Researcher: The surface this minibinder covers is mostly one helix of a TNase-like domain-containing protein, plus an adjoining loop and strands.

The target is: MTLNNKLYIFKARVLRVIDGDTLEMRIDLGFHTHTVRKVRLLGVDTPERGQVNYNEAKAFTTGTVLGKDVYVQTYQADAFGRYLADVWYQEGDNEFRLSHELSNRGLVKQGSKWNEEDE

The 83-residue starting binder is: SRERIRRAIEELAREVRGDRRAVEVLRRFARAGRFNAELAIEAMELLQERGLSRALEIFRFLVREQIENPEFGRLFREVFEEQ

Modeller: Binder helices 3 and 4 lie against that surface. All structures and binding effects here are computed predictions, not measurements. Each round is compared with the parent, the best design so far.

Researcher: What about Q48H with I67L? Binder Gln48, in helix 3, rests on target Leu66, and binder Ile67, in helix 4, on target Phe60.

Modeller: Predicted binding is stronger, and both mutations enter the parent. His48 keeps the Leu66 contact, while Leu67 has no steady partner. The contacts don't explain the gain.

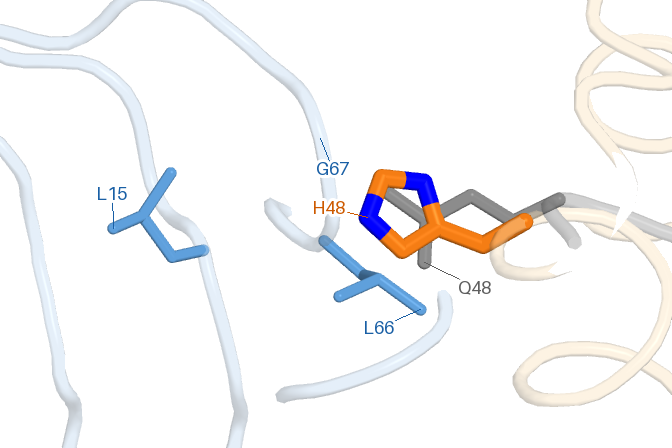
Q48H near target Leu66, with the old side chain gray, the new one orange and target residues blue. The close-ups each come from a single predicted structure, whose polar contacts are dashed; the discussion ignores those that don't recur across predictions.

Researcher: And I41E? Binder Ile41, in helix 3, sits against target Asn55, Lys58 and Ala59.

Modeller: It is predicted to be very harmful, leaving no reliable binding pose. Glutamate probably puts a charge where nonpolar packing is needed.

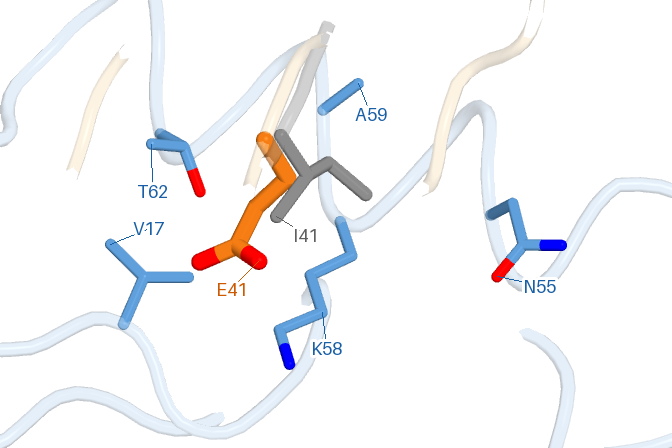
I41E near target Asn55, Lys58 and Ala59.

Researcher: A37N changes a helix 3 alanine touching target Asn55 and Glu56. What happens?

Modeller: Predicted binding is much weaker. Asn37 adds a contact with target Ala59, but binder Met44 loses its own. The larger residue may shift the helix, although binder His48 gains a hydrogen bond to the target's Leu15 backbone.

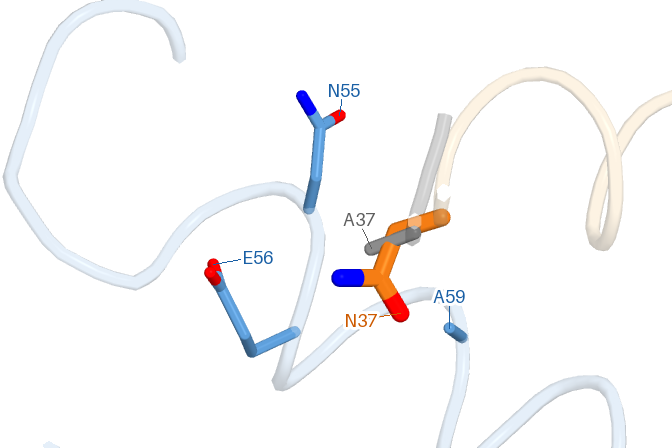
A37N beside target Asn55, Glu56 and Ala59.

Researcher: And E38D, at the neighbouring glutamate, which only grazes target Asn55?

Modeller: That is predicted to be harmful, even though Asp38 hydrogen-bonds to Asn55. Aspartate's lower helix propensity may outweigh the bond.

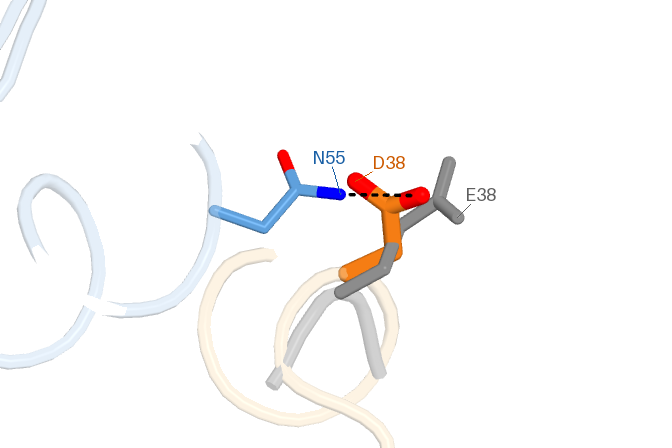
E38D beside target Asn55.

Researcher: How about M44V with E45M, in helix 3? Binder Met44 covers target Ala59, Thr62 and Gly63, while binder Glu45 brushes target Val17, Lys58 and Leu66.

Modeller: The pair gives far weaker predicted binding and no dependable pose. Short, branched valine may lack methionine's reach, but either mutation could be responsible.

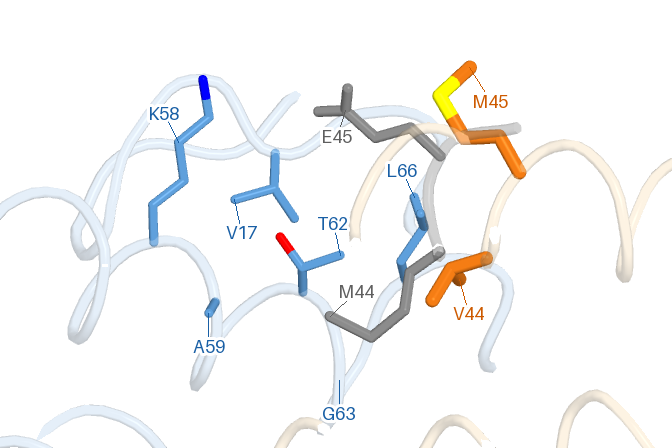
M44V and E45M near target Lys58, Ala59, Thr62 and Leu66.

Researcher: What does E45Q alone do to those light contacts?

Modeller: Predicted binding weakens. Gln45 brushes the same residues, so contacts don't explain it, though an attraction to target Lys58 may be lost.

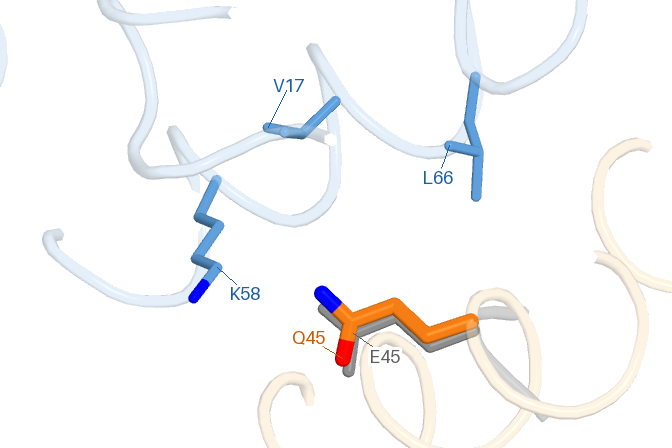
E45Q near target Val17, Lys58 and Leu66.

Researcher: In helix 4, binder Arg60 hydrogen-bonds to the target backbone at Gly63 and Leu66, and lies against Gly63 and the similarly charged Lys68. What about R60F?

Modeller: It is predicted to be very harmful. Phe60 keeps only the Gly63 packing, and binder Arg64 loses contact with target Phe60. The lost hydrogen bonds probably outweigh any relief from repulsion.

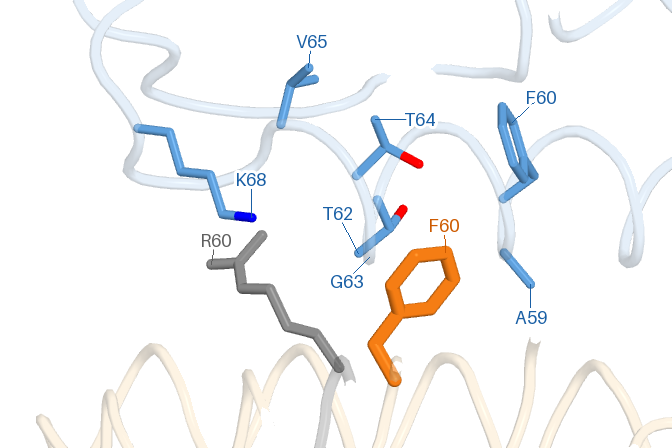
R60F near target Gly63 and Lys68.

Researcher: And R60Y, replacing that same backbone-binding arginine?

Modeller: Predicted binding is again far weaker. Tyr60 meets target Gly63 and Thr64 and hydrogen-bonds to target Glu91. That bond apparently cannot replace arginine's hold on the backbone.

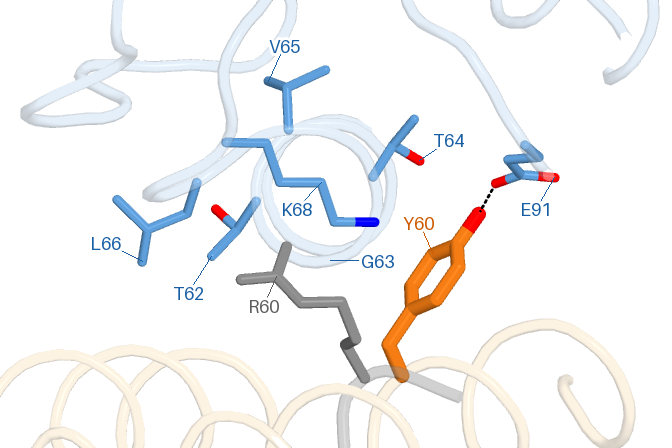
R60Y near target Gly63, Thr64 and Glu91.

Researcher: This round pairs I41L, over target Ala59, with R64M in helix 4. Binder Arg64 touches target Phe60 and Gly63, hydrogen-bonds to Thr64 and forms a salt bridge with Glu91.

Modeller: Together they are predicted to be very harmful. Leu41 keeps isoleucine's contacts and adds target Thr62, while Met64 retains only Phe60. Losing arginine's polar contacts is the likelier cause, though it isn't isolated.

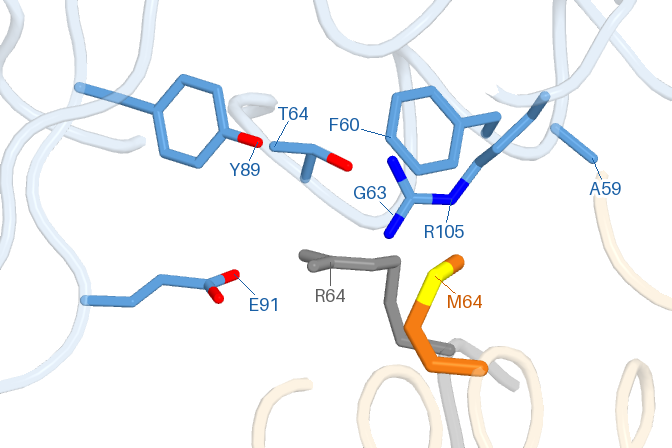
R64M near target Phe60, Thr64 and Glu91.

Researcher: What about I41Q with R60N, changing the isoleucine on target Ala59 and the arginine on target Gly63?

Modeller: Much weaker binding is predicted, with no trustworthy pose. Glutamine may be too polar for its site, and asparagine too short to reach the backbone.

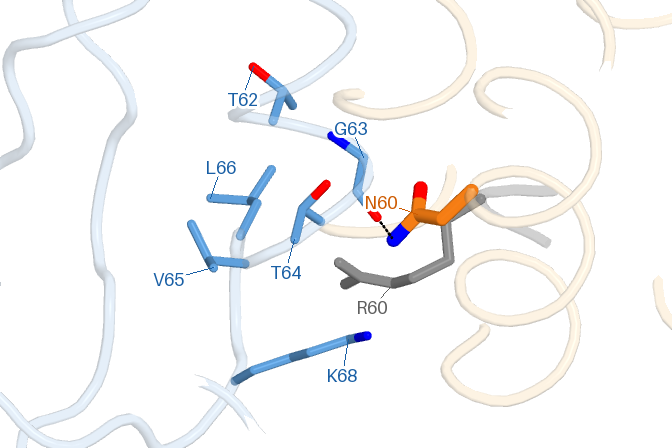
R60N near target Gly63, Leu66 and Lys68.

Researcher: Binder Leu56, in helix 4, just reaches target Leu66. How does L56Y fare?

Modeller: It is predicted to be helpful and joins the parent. Tyr56 hydrogen-bonds to the Leu66 backbone as binder Arg60 gives up that bond, and binder Glu57 gains a salt bridge with target Lys68. The longer, hydroxyl-tipped side chain probably helps anchor the binder at this loop.

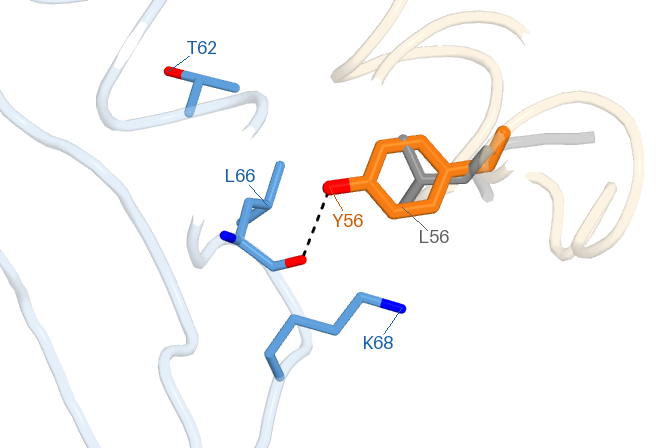
L56Y near target Thr62, Leu66 and Lys68.

Researcher: And I41V with R74E? Binder Ile41 meets target Asn55, Lys58 and Ala59, while binder Arg74, in helix 5, has no steady contact.

Modeller: Predicted binding is far weaker. Val41 loses Asn55, and Glu74 stays off the interface. Reduced packing seems the likelier cause, though the charge reversal could contribute.

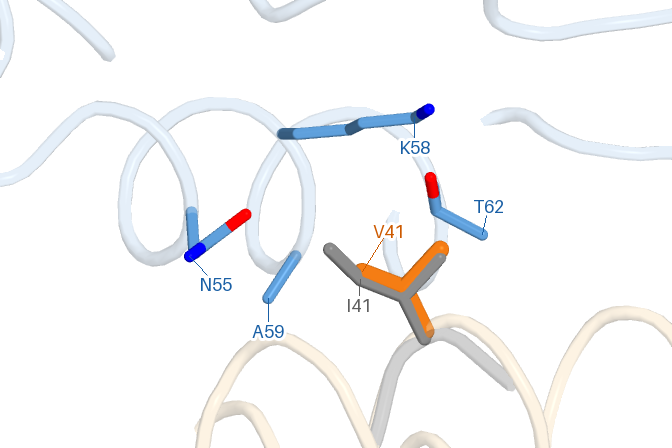
I41V near target Asn55, Lys58 and Ala59.

Researcher: What about E10R, in helix 1, away from the target?

Modeller: It is predicted to be harmless, with no real gain, so the parent stays. Arg10 likewise makes no lasting contact, which probably explains the neutral result.

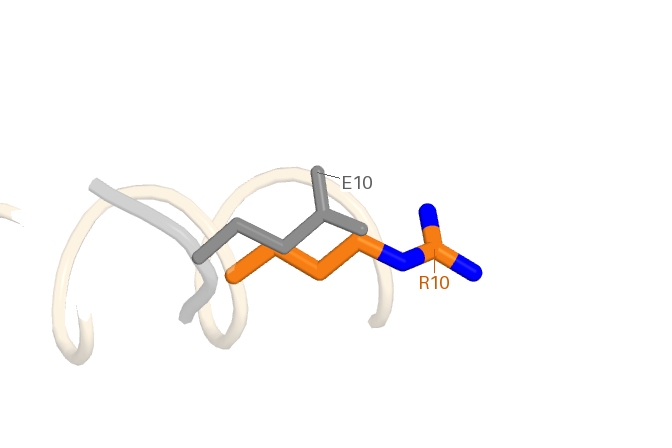
E10R, with no target residue close enough to draw.

Researcher: How do M44F and R60Y fare together? Binder Met44 spans target Ala59, Thr62 and Gly63, and binder Arg60 still bonds to the Gly63 backbone.

Modeller: They are predicted to be very harmful. Phe44 misses Ala59, and Tyr60 trades the backbone bond for one to target Glu91. Binder Glu57 also loses its salt bridge. R60Y alone is damaging in an earlier parent, so the share due to M44F is unclear.

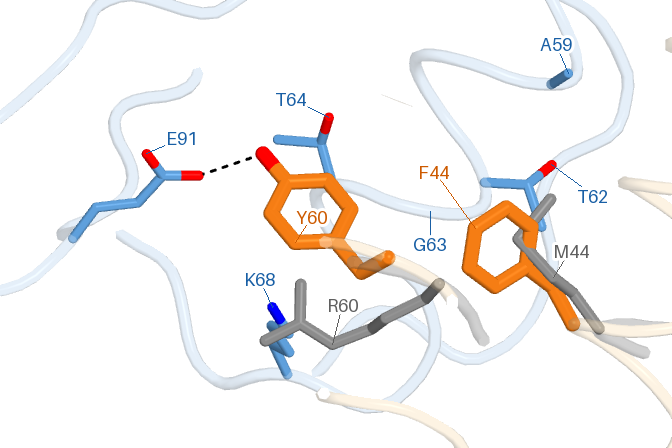
M44F and R60Y near target Ala59, Gly63 and Glu91.

Researcher: And A37G with Q66M? Binder Ala37 touches target Asn55 and Glu56, while binder Gln66, in helix 4, has no steady partner.

Modeller: Predicted binding is stronger, and both are carried forward. Gly37 only skims target Asn55 and Ala59, and Met66 stays off the interface. Binder Tyr56 and Leu67 now rest on target Leu66 and Phe60, respectively. Glycine may allow closer seating, consistent with the A37N result, but neither mutation can take sole credit.

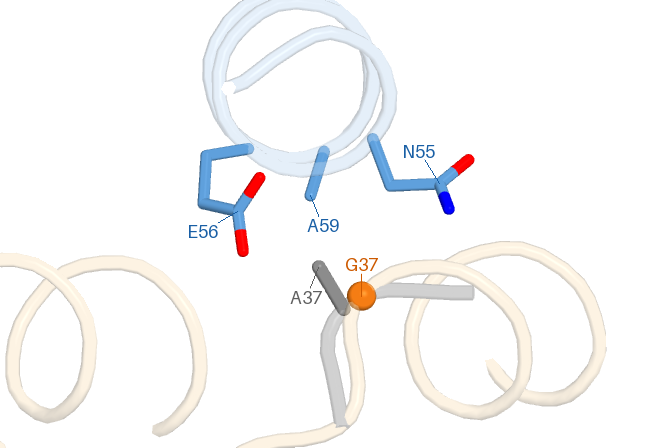
A37G beside target Asn55, Glu56 and Ala59.

Researcher: What about M44Y, at the methionine across target Ala59, Thr62 and Gly63?

Modeller: It is predicted to be harmful. Tyr44 loses Ala59, binder Tyr56 lets go of target Leu66, and binder Glu57 loses its salt bridge. A rigid ring probably follows this surface less well than flexible methionine.

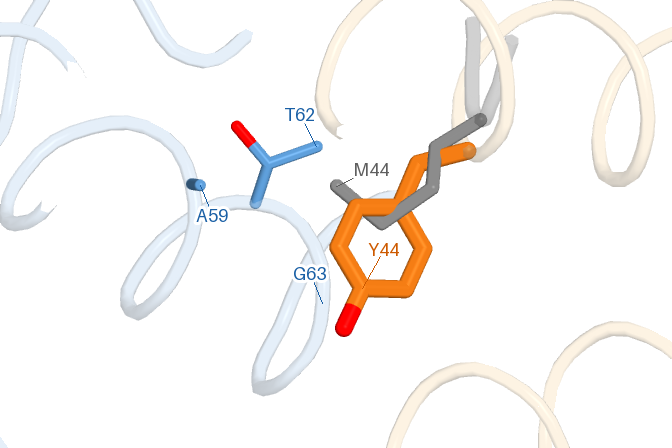
M44Y against target Ala59, Thr62 and Gly63.

Researcher: And F35Y with E68Q? Binder Phe35, in a loop, grazes target Glu56 and Ala59. Binder Glu68, in helix 4, forms a salt bridge with target Arg105.

Modeller: Predicted binding is much weaker. Tyr35 grazes only Glu56, and Gln68 hardly reaches Arg105. The lost charge pair is a plausible cause, though the added hydroxyl may matter too.

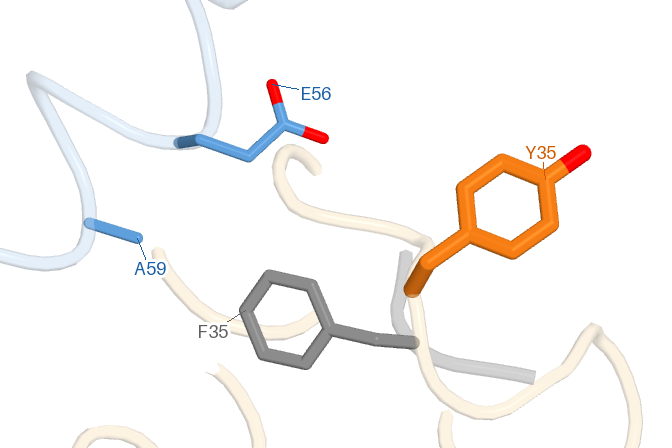
F35Y near target Glu56 and Ala59.

Researcher: How about E57Q with R64S? These helix 4 residues form salt bridges with target Lys68 and Glu91, respectively.

Modeller: The combination is predicted to be very harmful, and no reliable pose emerges. Removing two charge pairs at once probably leaves the helix poorly anchored.

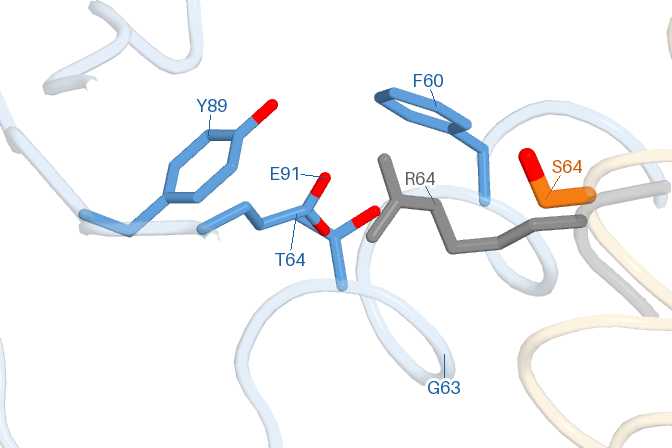
R64S near target Thr64 and Glu91.

Researcher: Which design is best overall?

Modeller: The one carrying A37G, Q48H, L56Y, Q66M and I67L, with far stronger predicted binding than the start and a confidently modelled interface.

Its sequence is: SRERIRRAIEELAREVRGDRRAVEVLRRFARAGRFNGELAIEAMELLHERGLSRAYEIFRFLVREMLENPEFGRLFREVFEEQ

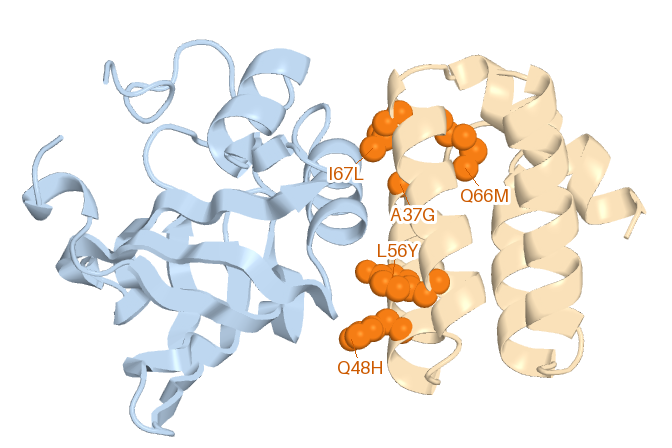
The final complex, with the target pale blue, the binder pale orange and changed side chains as orange spheres.

Researcher: What does this target want from a binder?

Modeller: On binder helix 3, the predictions favor well-fitted nonpolar side chains, Ile41 and Met44, around target Ala59. They also favor a very small residue at binder position 37 and glutamates at 38 and 45, with His48 resting on target Leu66.

On helix 4, they favor long hydrogen-bond donors that reach the target backbone: Tyr56 to Thr62 and Leu66, and Arg60 to Gly63. Binder Glu57, Arg64 and Glu68 complement the charges of target Lys68, Glu91 and Arg105, while binder Leu67 lies against target Glu56 and Phe60.

They argue against negative charge at binder position 41, extra bulk at 37, and aromatic rings at 44 or 60. Shrinking Ile41 or Met44 and removing salt bridges also look costly, though that evidence comes from paired mutations.